Target, a DUF2849 domain-containing protein from Nitratireductor sp.: MKTITANRLKDGAVVWLTTSGWETSISRAAVLSASDAVDAGLETAARALANREVVEVAAIDVTLDENRQPVPVRLRERIRAFGPTITADPQIAQSLVA

Starting design, an 81-residue minibinder: GFYEAAKILFEFGEILKKNNIKKALKTANEFLSAIKGLGPKSFKSFVKIFDIIEKKYKKSEKQEEIFYNLEYLMTKVLFSQ

A model of the two together, with the target as the first chain:
């Protein structure tokens, strides 16, 4: 299963392609399983890139959690979706928030 | 400028590779300071540098966490105006 993500050009926010456009919450992201649905989503994203609405378009792997919400498979994308992580080492989180 | 910030980011990568976590976090903060004022035009170039550093060695879970959090924070700083 895939979702499509990018960075919004005007403010750099992480955004997710939905049926109604680009939104900042992954919870509203279109979850794309069929290859033609992924291709259609990538075509929409390519138009947004060409129109300078977004940059760094990617289709990423997700799973659904118990509430049918998309969760990225890879740590990089989980941090993009949910923000900086709190580790077992609070010193790391505190240093990076500065 | 860009060149100085890029040097700091590569230094961060080497320090992180040596698993010196405290120094890596200090260098990460120096990087975030050095990119203030550069703006969104530098974003793609720094993403490429993050990719280069990511591929140099397999990272532990803690190293990955620091690395990907820095990439996220870099994005926020570059687009902050």
């Amino acid at each position: 299963m895939k979702t499509i993500t990018a960075n919004r050009l005007k403010d750099g926010a992480v955004v997710w392609l939905t049926t109604s456009g680009w939104e900042t919450s992954i919870s509203r992201a279109a979850v794309l399983s069929a290859s033609d649905a992924v291709d259609a989503g990538l075509e929409t994203a390519a138009r947004a890139l060409a129109n300078r609405e977004v940059v760094e378009v990617a289709a990423i792997d997700v799973t659904l959690d118990e509430n049918r919400q998309p969760v990225p498979v890879r740590l990089r994308e989980r941090i993009r979706a949910f923000g900086p992580t709190i580790t077992a080492d609070p010193q790391i989180a505190q240093s990076l928030v500065a | 400028g860009f060149y100085e910030a890029a040097k700091i980011l590569f230094e961060f990568g080497e320090i992180l590779k040596k698993n010196n976590i405290k120094k890596a976090l200090k260098t990460a903060n120096e990087f975030l300071s050095a990119i203030k004022g550069l703006g969104p035009k530098s974003f793609k170039s720094f993403v490429k540098i993050f990719d280069i550093i990511e591929k140099k060695y397999k990272k532990s879970e803690k190293q990955e966490e620091i690395f990907y959090n820095l990439e996220y924070l870099m994005t926020k700083v570059l687009f902050s105006q």

The site comprised target Asn7 to Gly12, Val55 and Glu56, and a stretch from Leu75 to Leu96 in which a loop joined two helices. Binder helix 4 supplied most contacts, assisted by helices 2 and 3. All structures and rankings were computed, and no affinity was measured. Each mutant was made from and compared with the baseline, the best design up to that point.

Thr75Val altered a binder helix 4 residue that grazed target Asn7 and Gly12. Predicted binding was reduced. Valine stayed equally peripheral, but the binder shifted and its Asn29 lost a hydrogen bond to the backbone of target Ser95. Local contacts did not explain the shift.

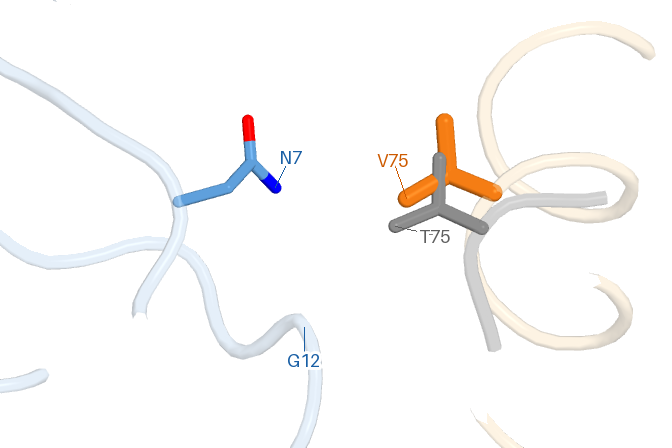
Thr75Val beside target Asn7 and Gly12, with the old side chain gray, the new one orange and target residues blue. Dashes in these pictures mark polar contacts in a single prediction; the text counts only contacts that most of the models share.

Phe79Asp replaced a helix 4 ring that lay against target Leu9, Asp11 and Gly12. The mutant ranked far worse and could not be docked reliably. Lost packing and a negative charge near target Asp11 were plausible causes.

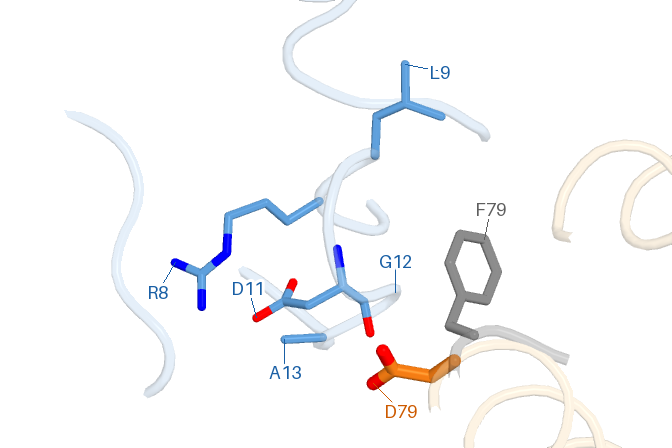
Phe79Asp overlaid on the baseline pose, with target Arg8, Leu9, Asp11, Gly12 and Ala13.

Lys22Glu and Tyr68Glu were made together. The helix 2 lysine skimmed target Gln91, while the helix 4 tyrosine rested on target Leu75 and Arg76. The predicted effect was strongly negative, and no dependable complex emerged. Removing the ring may have mattered more, but neither substitution was tested alone.

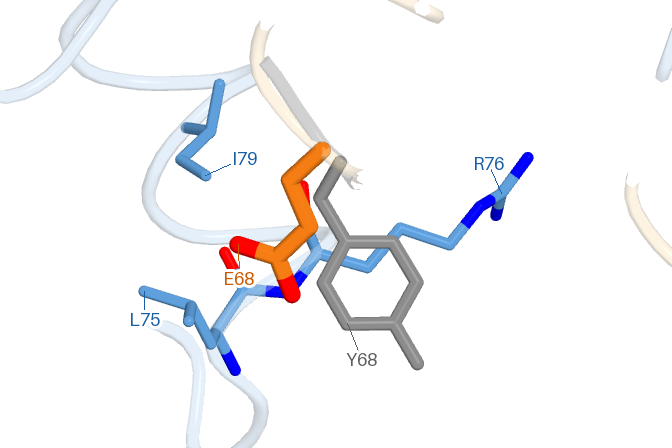
Tyr68Glu overlaid on the baseline pose, with target Leu75, Arg76 and Ile79.

Glu64Leu, in marginal contact with target Leu75, was paired with Phe79Arg, which removed the ring from the target Leu9 to Gly12 patch. Predicted binding was greatly reduced. Leucine remained marginal, whereas arginine met target Asp11 and Ala13 but no longer packed against Leu9 or Gly12. The patch may prefer a ring even to an opposite charge, although the pairing left this uncertain.

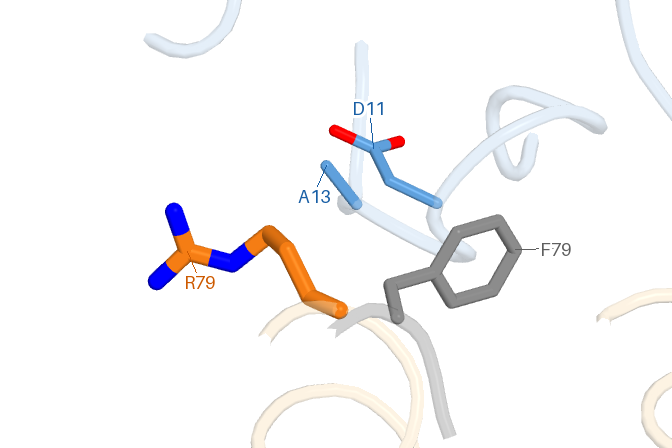
Phe79Arg near target Asp11 and Ala13, with the old binder superposed on the new pose.

Lys44Glu reversed a helix 3 charge at the edge of target Glu56. This mutant ranked worse. Glutamate made no lasting contact, and the binder moved, separating its Phe43 from target Val55. Repulsion from target Glu56 was a possible cause.

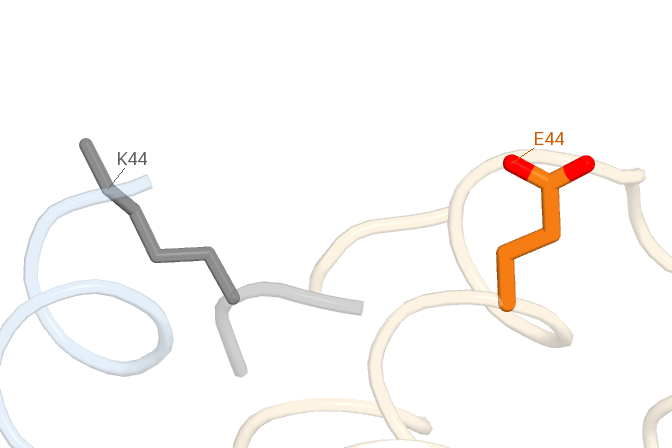
Lys44Glu with the old binder superposed on the new pose and no target residue near enough to draw.

Leu73Gly removed a helix 4 side chain that leaned on target Leu96. Predicted binding was essentially unchanged, and the baseline was kept. Glycine made no steady contact, suggesting that leucine had contributed little or that new packing between binder Glu65 and target Ile86 compensated.

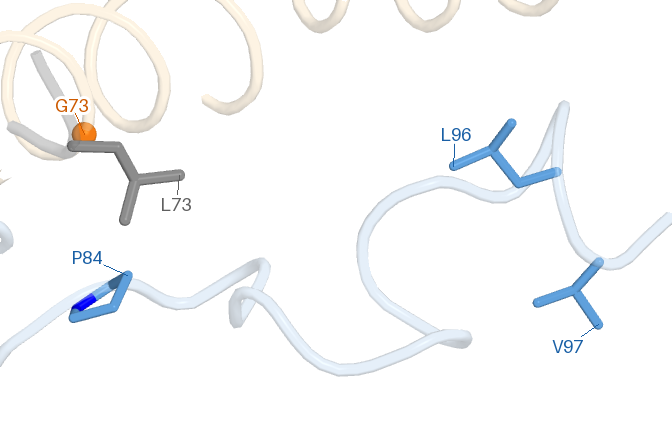
Leu73Gly with target Pro84, Leu96 and Val97.

Leu25Phe enlarged a helix 2 residue seated against target Ile92 and Ser95. The predicted effect was negative. The ring found no stable partner, and the shifted binder lost Phe43 contacts with target Val55 and Glu56. The bulkier side chain probably fitted poorly.

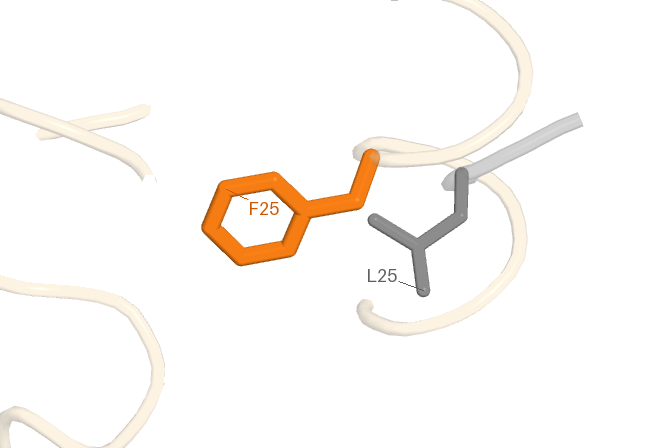
Leu25Phe with the old binder superposed on the new pose and no target residue near enough to draw.

Glu64Leu was next combined with Tyr68Trp. The glutamate had brushed target Leu75, and the tyrosine had covered target Leu75 and Arg76. Predicted binding improved, and both substitutions entered the baseline. Leucine only grazed target Leu75, while tryptophan lay against Arg76. A broad indole ring suits an arginine neighbor, but the gain could not be assigned to either substitution alone.

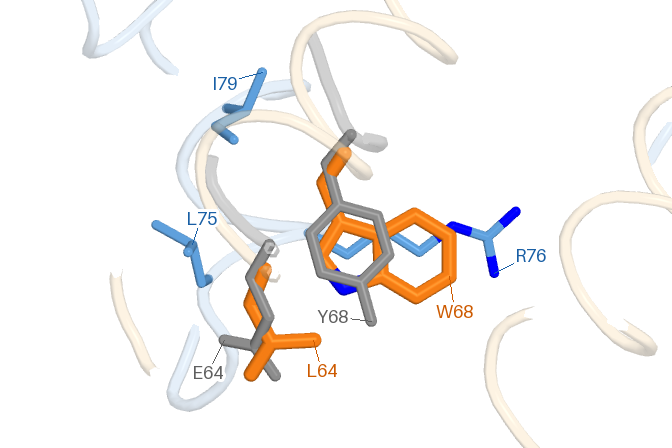
Tyr68Trp and Glu64Leu with target Leu75, Arg76 and Ile79.

Glu71Arg and Phe79Asp replaced, respectively, the helix 4 salt-bridge partner of target Arg76 and the ring on target Leu9, Asp11 and Gly12. The pair ranked far worse, with no trustworthy binding mode. Each substitution would have brought like charges together, so both may have contributed.

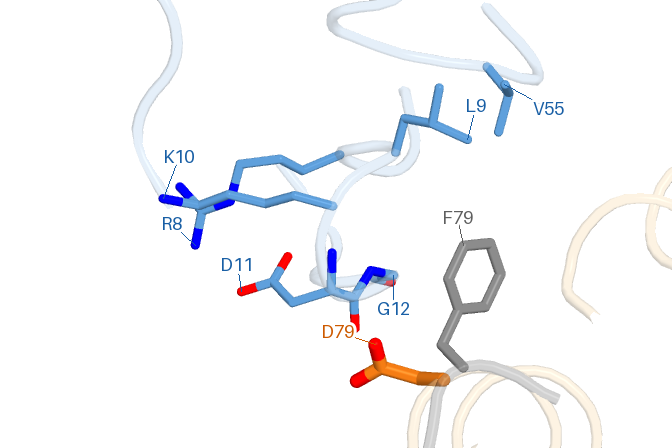
Phe79Asp overlaid on the baseline pose, with target Arg8 to Gly12 and Val55.

Phe79Tyr added a hydroxyl to the ring facing target Leu9, Asp11 and Gly12. Predicted binding was reduced. Tyrosine retained the latter two contacts but lost Leu9, hinting that a polar tip was poorly accommodated.

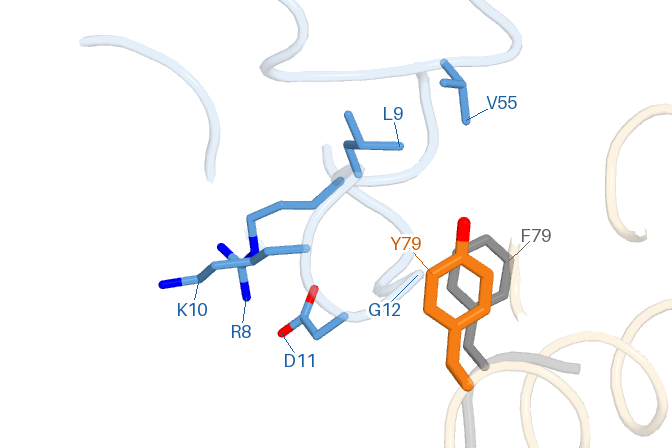
Phe79Tyr with target Arg8 to Gly12 and Val55.

Leu25Trp was introduced with Val47Glu. The leucine then contacted target Ile92 and Leu96, and the helix 3 valine lay just within reach of target Glu56 and Arg76. The predicted effect was strongly negative. Tryptophan met target Ile86, Asp89 and Ile92, while glutamate formed a salt bridge with target Arg76 but approached the like-charged Glu56. Binder Phe43 lost target Asn7 and Val55. Bulk, repulsion or both could have been responsible.

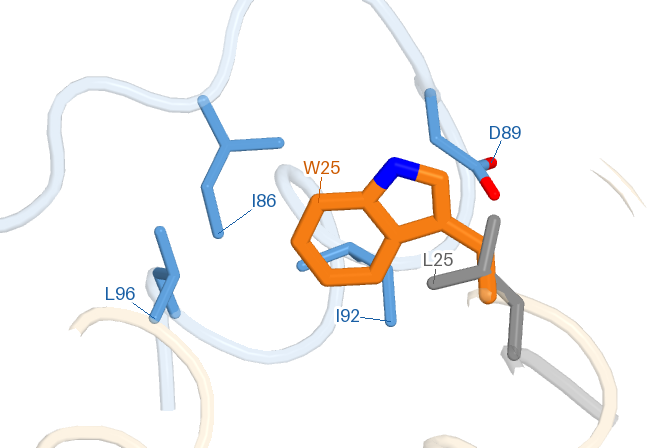
Leu25Trp with target Ile86, Asp89, Ile92 and Leu96.

Lys44Asn neutralized the binder residue bordering target Glu56. The ranking was about unchanged, and the substitution was not retained. Asparagine lightly touched target Val55 and Glu56, and the positive charge appeared dispensable.

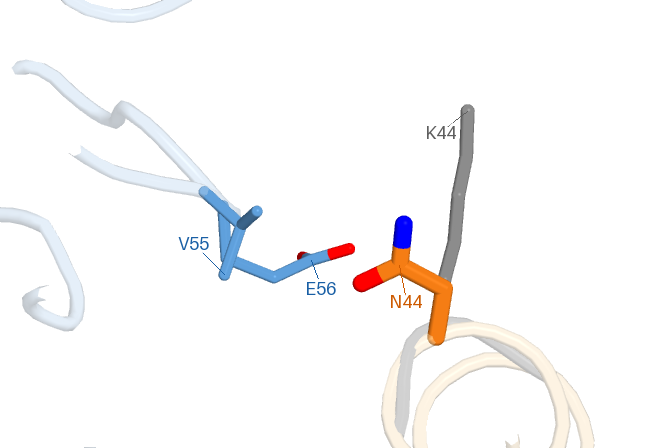
Lys44Asn with target Val55 and Glu56.

Lys44Thr placed a short, branched side chain at the same position near target Glu56. This mutant ranked better and became the baseline. Threonine still only brushed Glu56, while binder Glu65 gained packing against target Thr87. Because asparagine had not helped, charge removal alone seemed insufficient, and the local contacts offered no clear explanation.

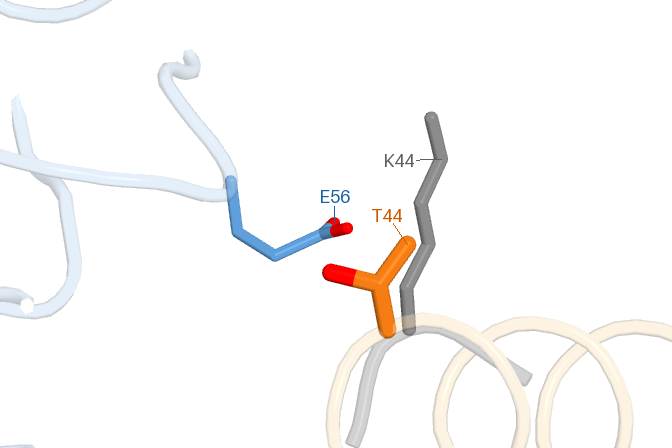
Lys44Thr with target Glu56.

Trp68Glu and Phe79Lys exchanged two rings for charges. In this baseline, tryptophan contacted target Leu75 and Arg76, and phenylalanine contacted target Asp11 and Gly12. Predicted binding was sharply reduced, and the binder could not be placed with confidence. Potential salt bridges apparently did not replace aromatic packing, though the two effects were not separated.

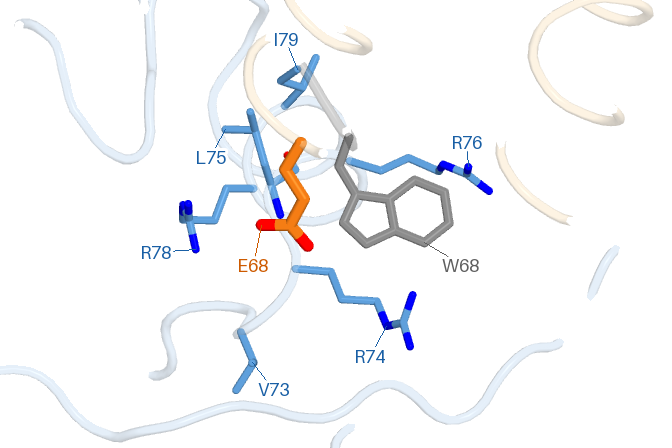
Trp68Glu with target Val73 to Arg76, Arg78 and Ile79.

Val47Trp accompanied Glu65Ser. The valine had rested on target Glu56, while the helix 4 glutamate had hydrogen-bonded to target Thr85 and packed against Thr85 and Thr87. The mutant ranked far worse. Tryptophan reached target Arg76, serine made only glancing contacts, and binder Asn69 lost its hydrogen bonds to target Thr85. Disruption of this polar network was a likely factor, although either substitution could have caused it.

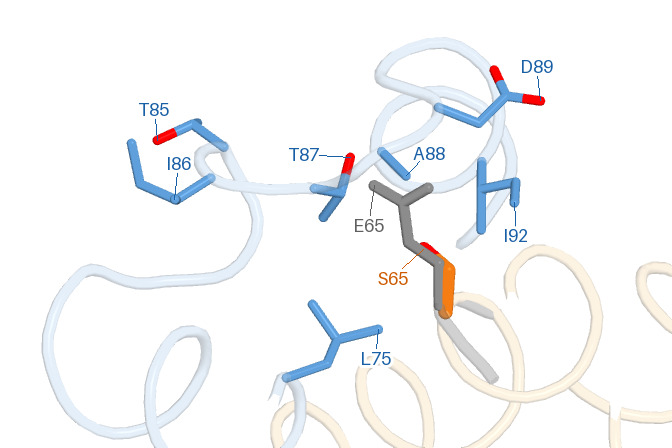
Glu65Ser with target Leu75, Thr85 to Asp89 and Ile92.

Ile21Ser changed a helix 2 residue that scarcely reached target Ile92. Predicted binding was effectively unchanged, so the baseline stood. Serine had no persistent contact, consistent with a peripheral position. Elsewhere, new salt bridges to target Arg74 and Arg76 accompanied lost packing against target Arg80 and Leu96.

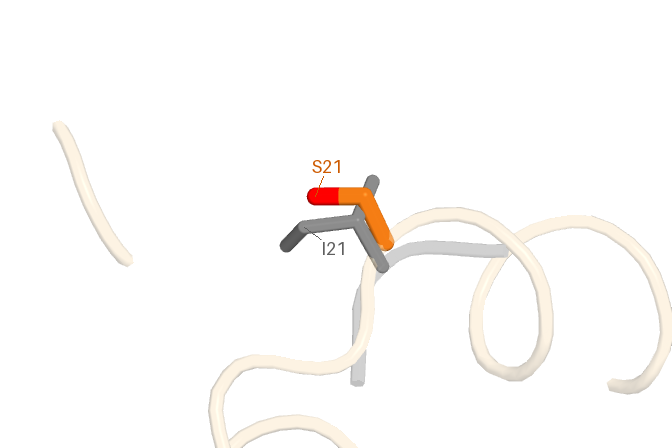
Ile21Ser with the old binder superposed on the new pose and no target residue near enough to draw.

Tyr72Thr shortened a helix 4 residue spanning target Ile79, Arg80, Gly83 and Pro84. The predicted effect was negative. Threonine kept only the Pro84 contact, probably because it was too small to cover this surface.

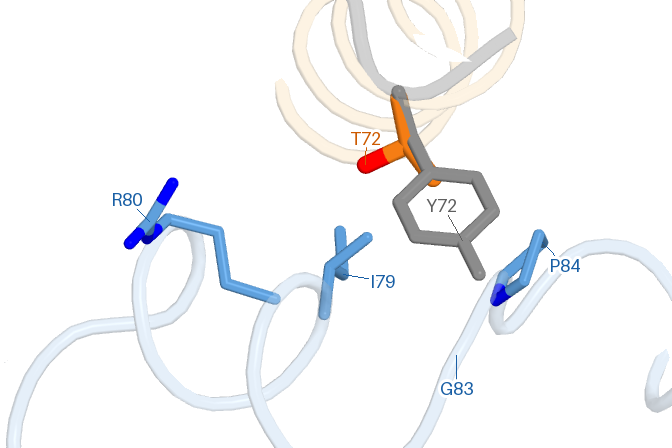
Tyr72Thr with target Ile79, Arg80, Gly83 and Pro84.

Leu73Tyr enlarged the binder residue adjoining target Leu96. Predicted binding improved, and the substitution was carried forward. Tyrosine reached target Pro84 and Ile92 as well as Leu96. In the shifted pose, binder Glu65 and Ile66 packed against target Ile86, and binder Asn69 hydrogen-bonded to its backbone. Since glycine had been tolerated, the ring probably exploited surface that leucine had left unused.

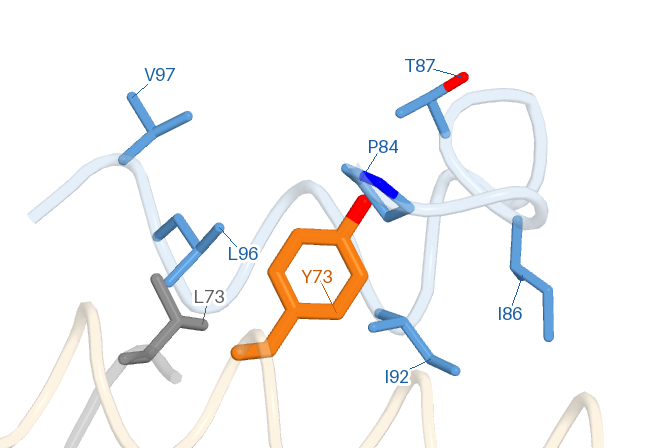
Leu73Tyr with target Pro84, Ile86, Thr87, Ile92, Leu96 and Val97.

That mutant was the best overall, carrying Lys44Thr, Glu64Leu, Tyr68Trp and Leu73Tyr. It ranked far better than the starting design, and its interface was confidently predicted.

Final design: GFYEAAKILFEFGEILKKNNIKKALKTANEFLSAIKGLGPKSFTSFVKIFDIIEKKYKKSEKQLEIFWNLEYYMTKVLFSQ

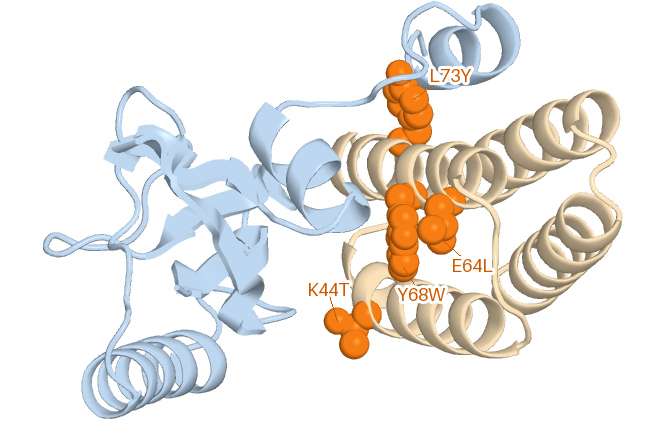
The final complex, with the target pale blue, the binder pale orange and side chains that differ from the start as orange spheres.

The predictions favored an aromatic face on binder helix 4: Trp68 against target Arg76, Tyr72 over target Ile79 and Pro84, Tyr73 among target Pro84, Ile92 and Leu96, and Phe79 against target Asp11 and Gly12. The benefit of Trp68 was seen only alongside binder Leu64. Polar contacts complemented the rings, with binder Glu65 and Asn69 hydrogen-bonding to the target Thr85 loop and binder Glu71 pairing with target Arg76, although none was tested alone. On the flanks, the preferred model had a medium-sized aliphatic residue at binder position 25, binder Asn29 hydrogen-bonded to the target helix containing Ser95, and binder Phe43, Thr44 and Val47 presenting uncharged side chains to target Glu56.

The predictions argued against replacing the rings at binder positions 68 and 79 with charges, adding even a hydroxyl at 79, shrinking 72, enlarging 25, exchanging Thr75 for valine, or placing acidic residues near target Glu56.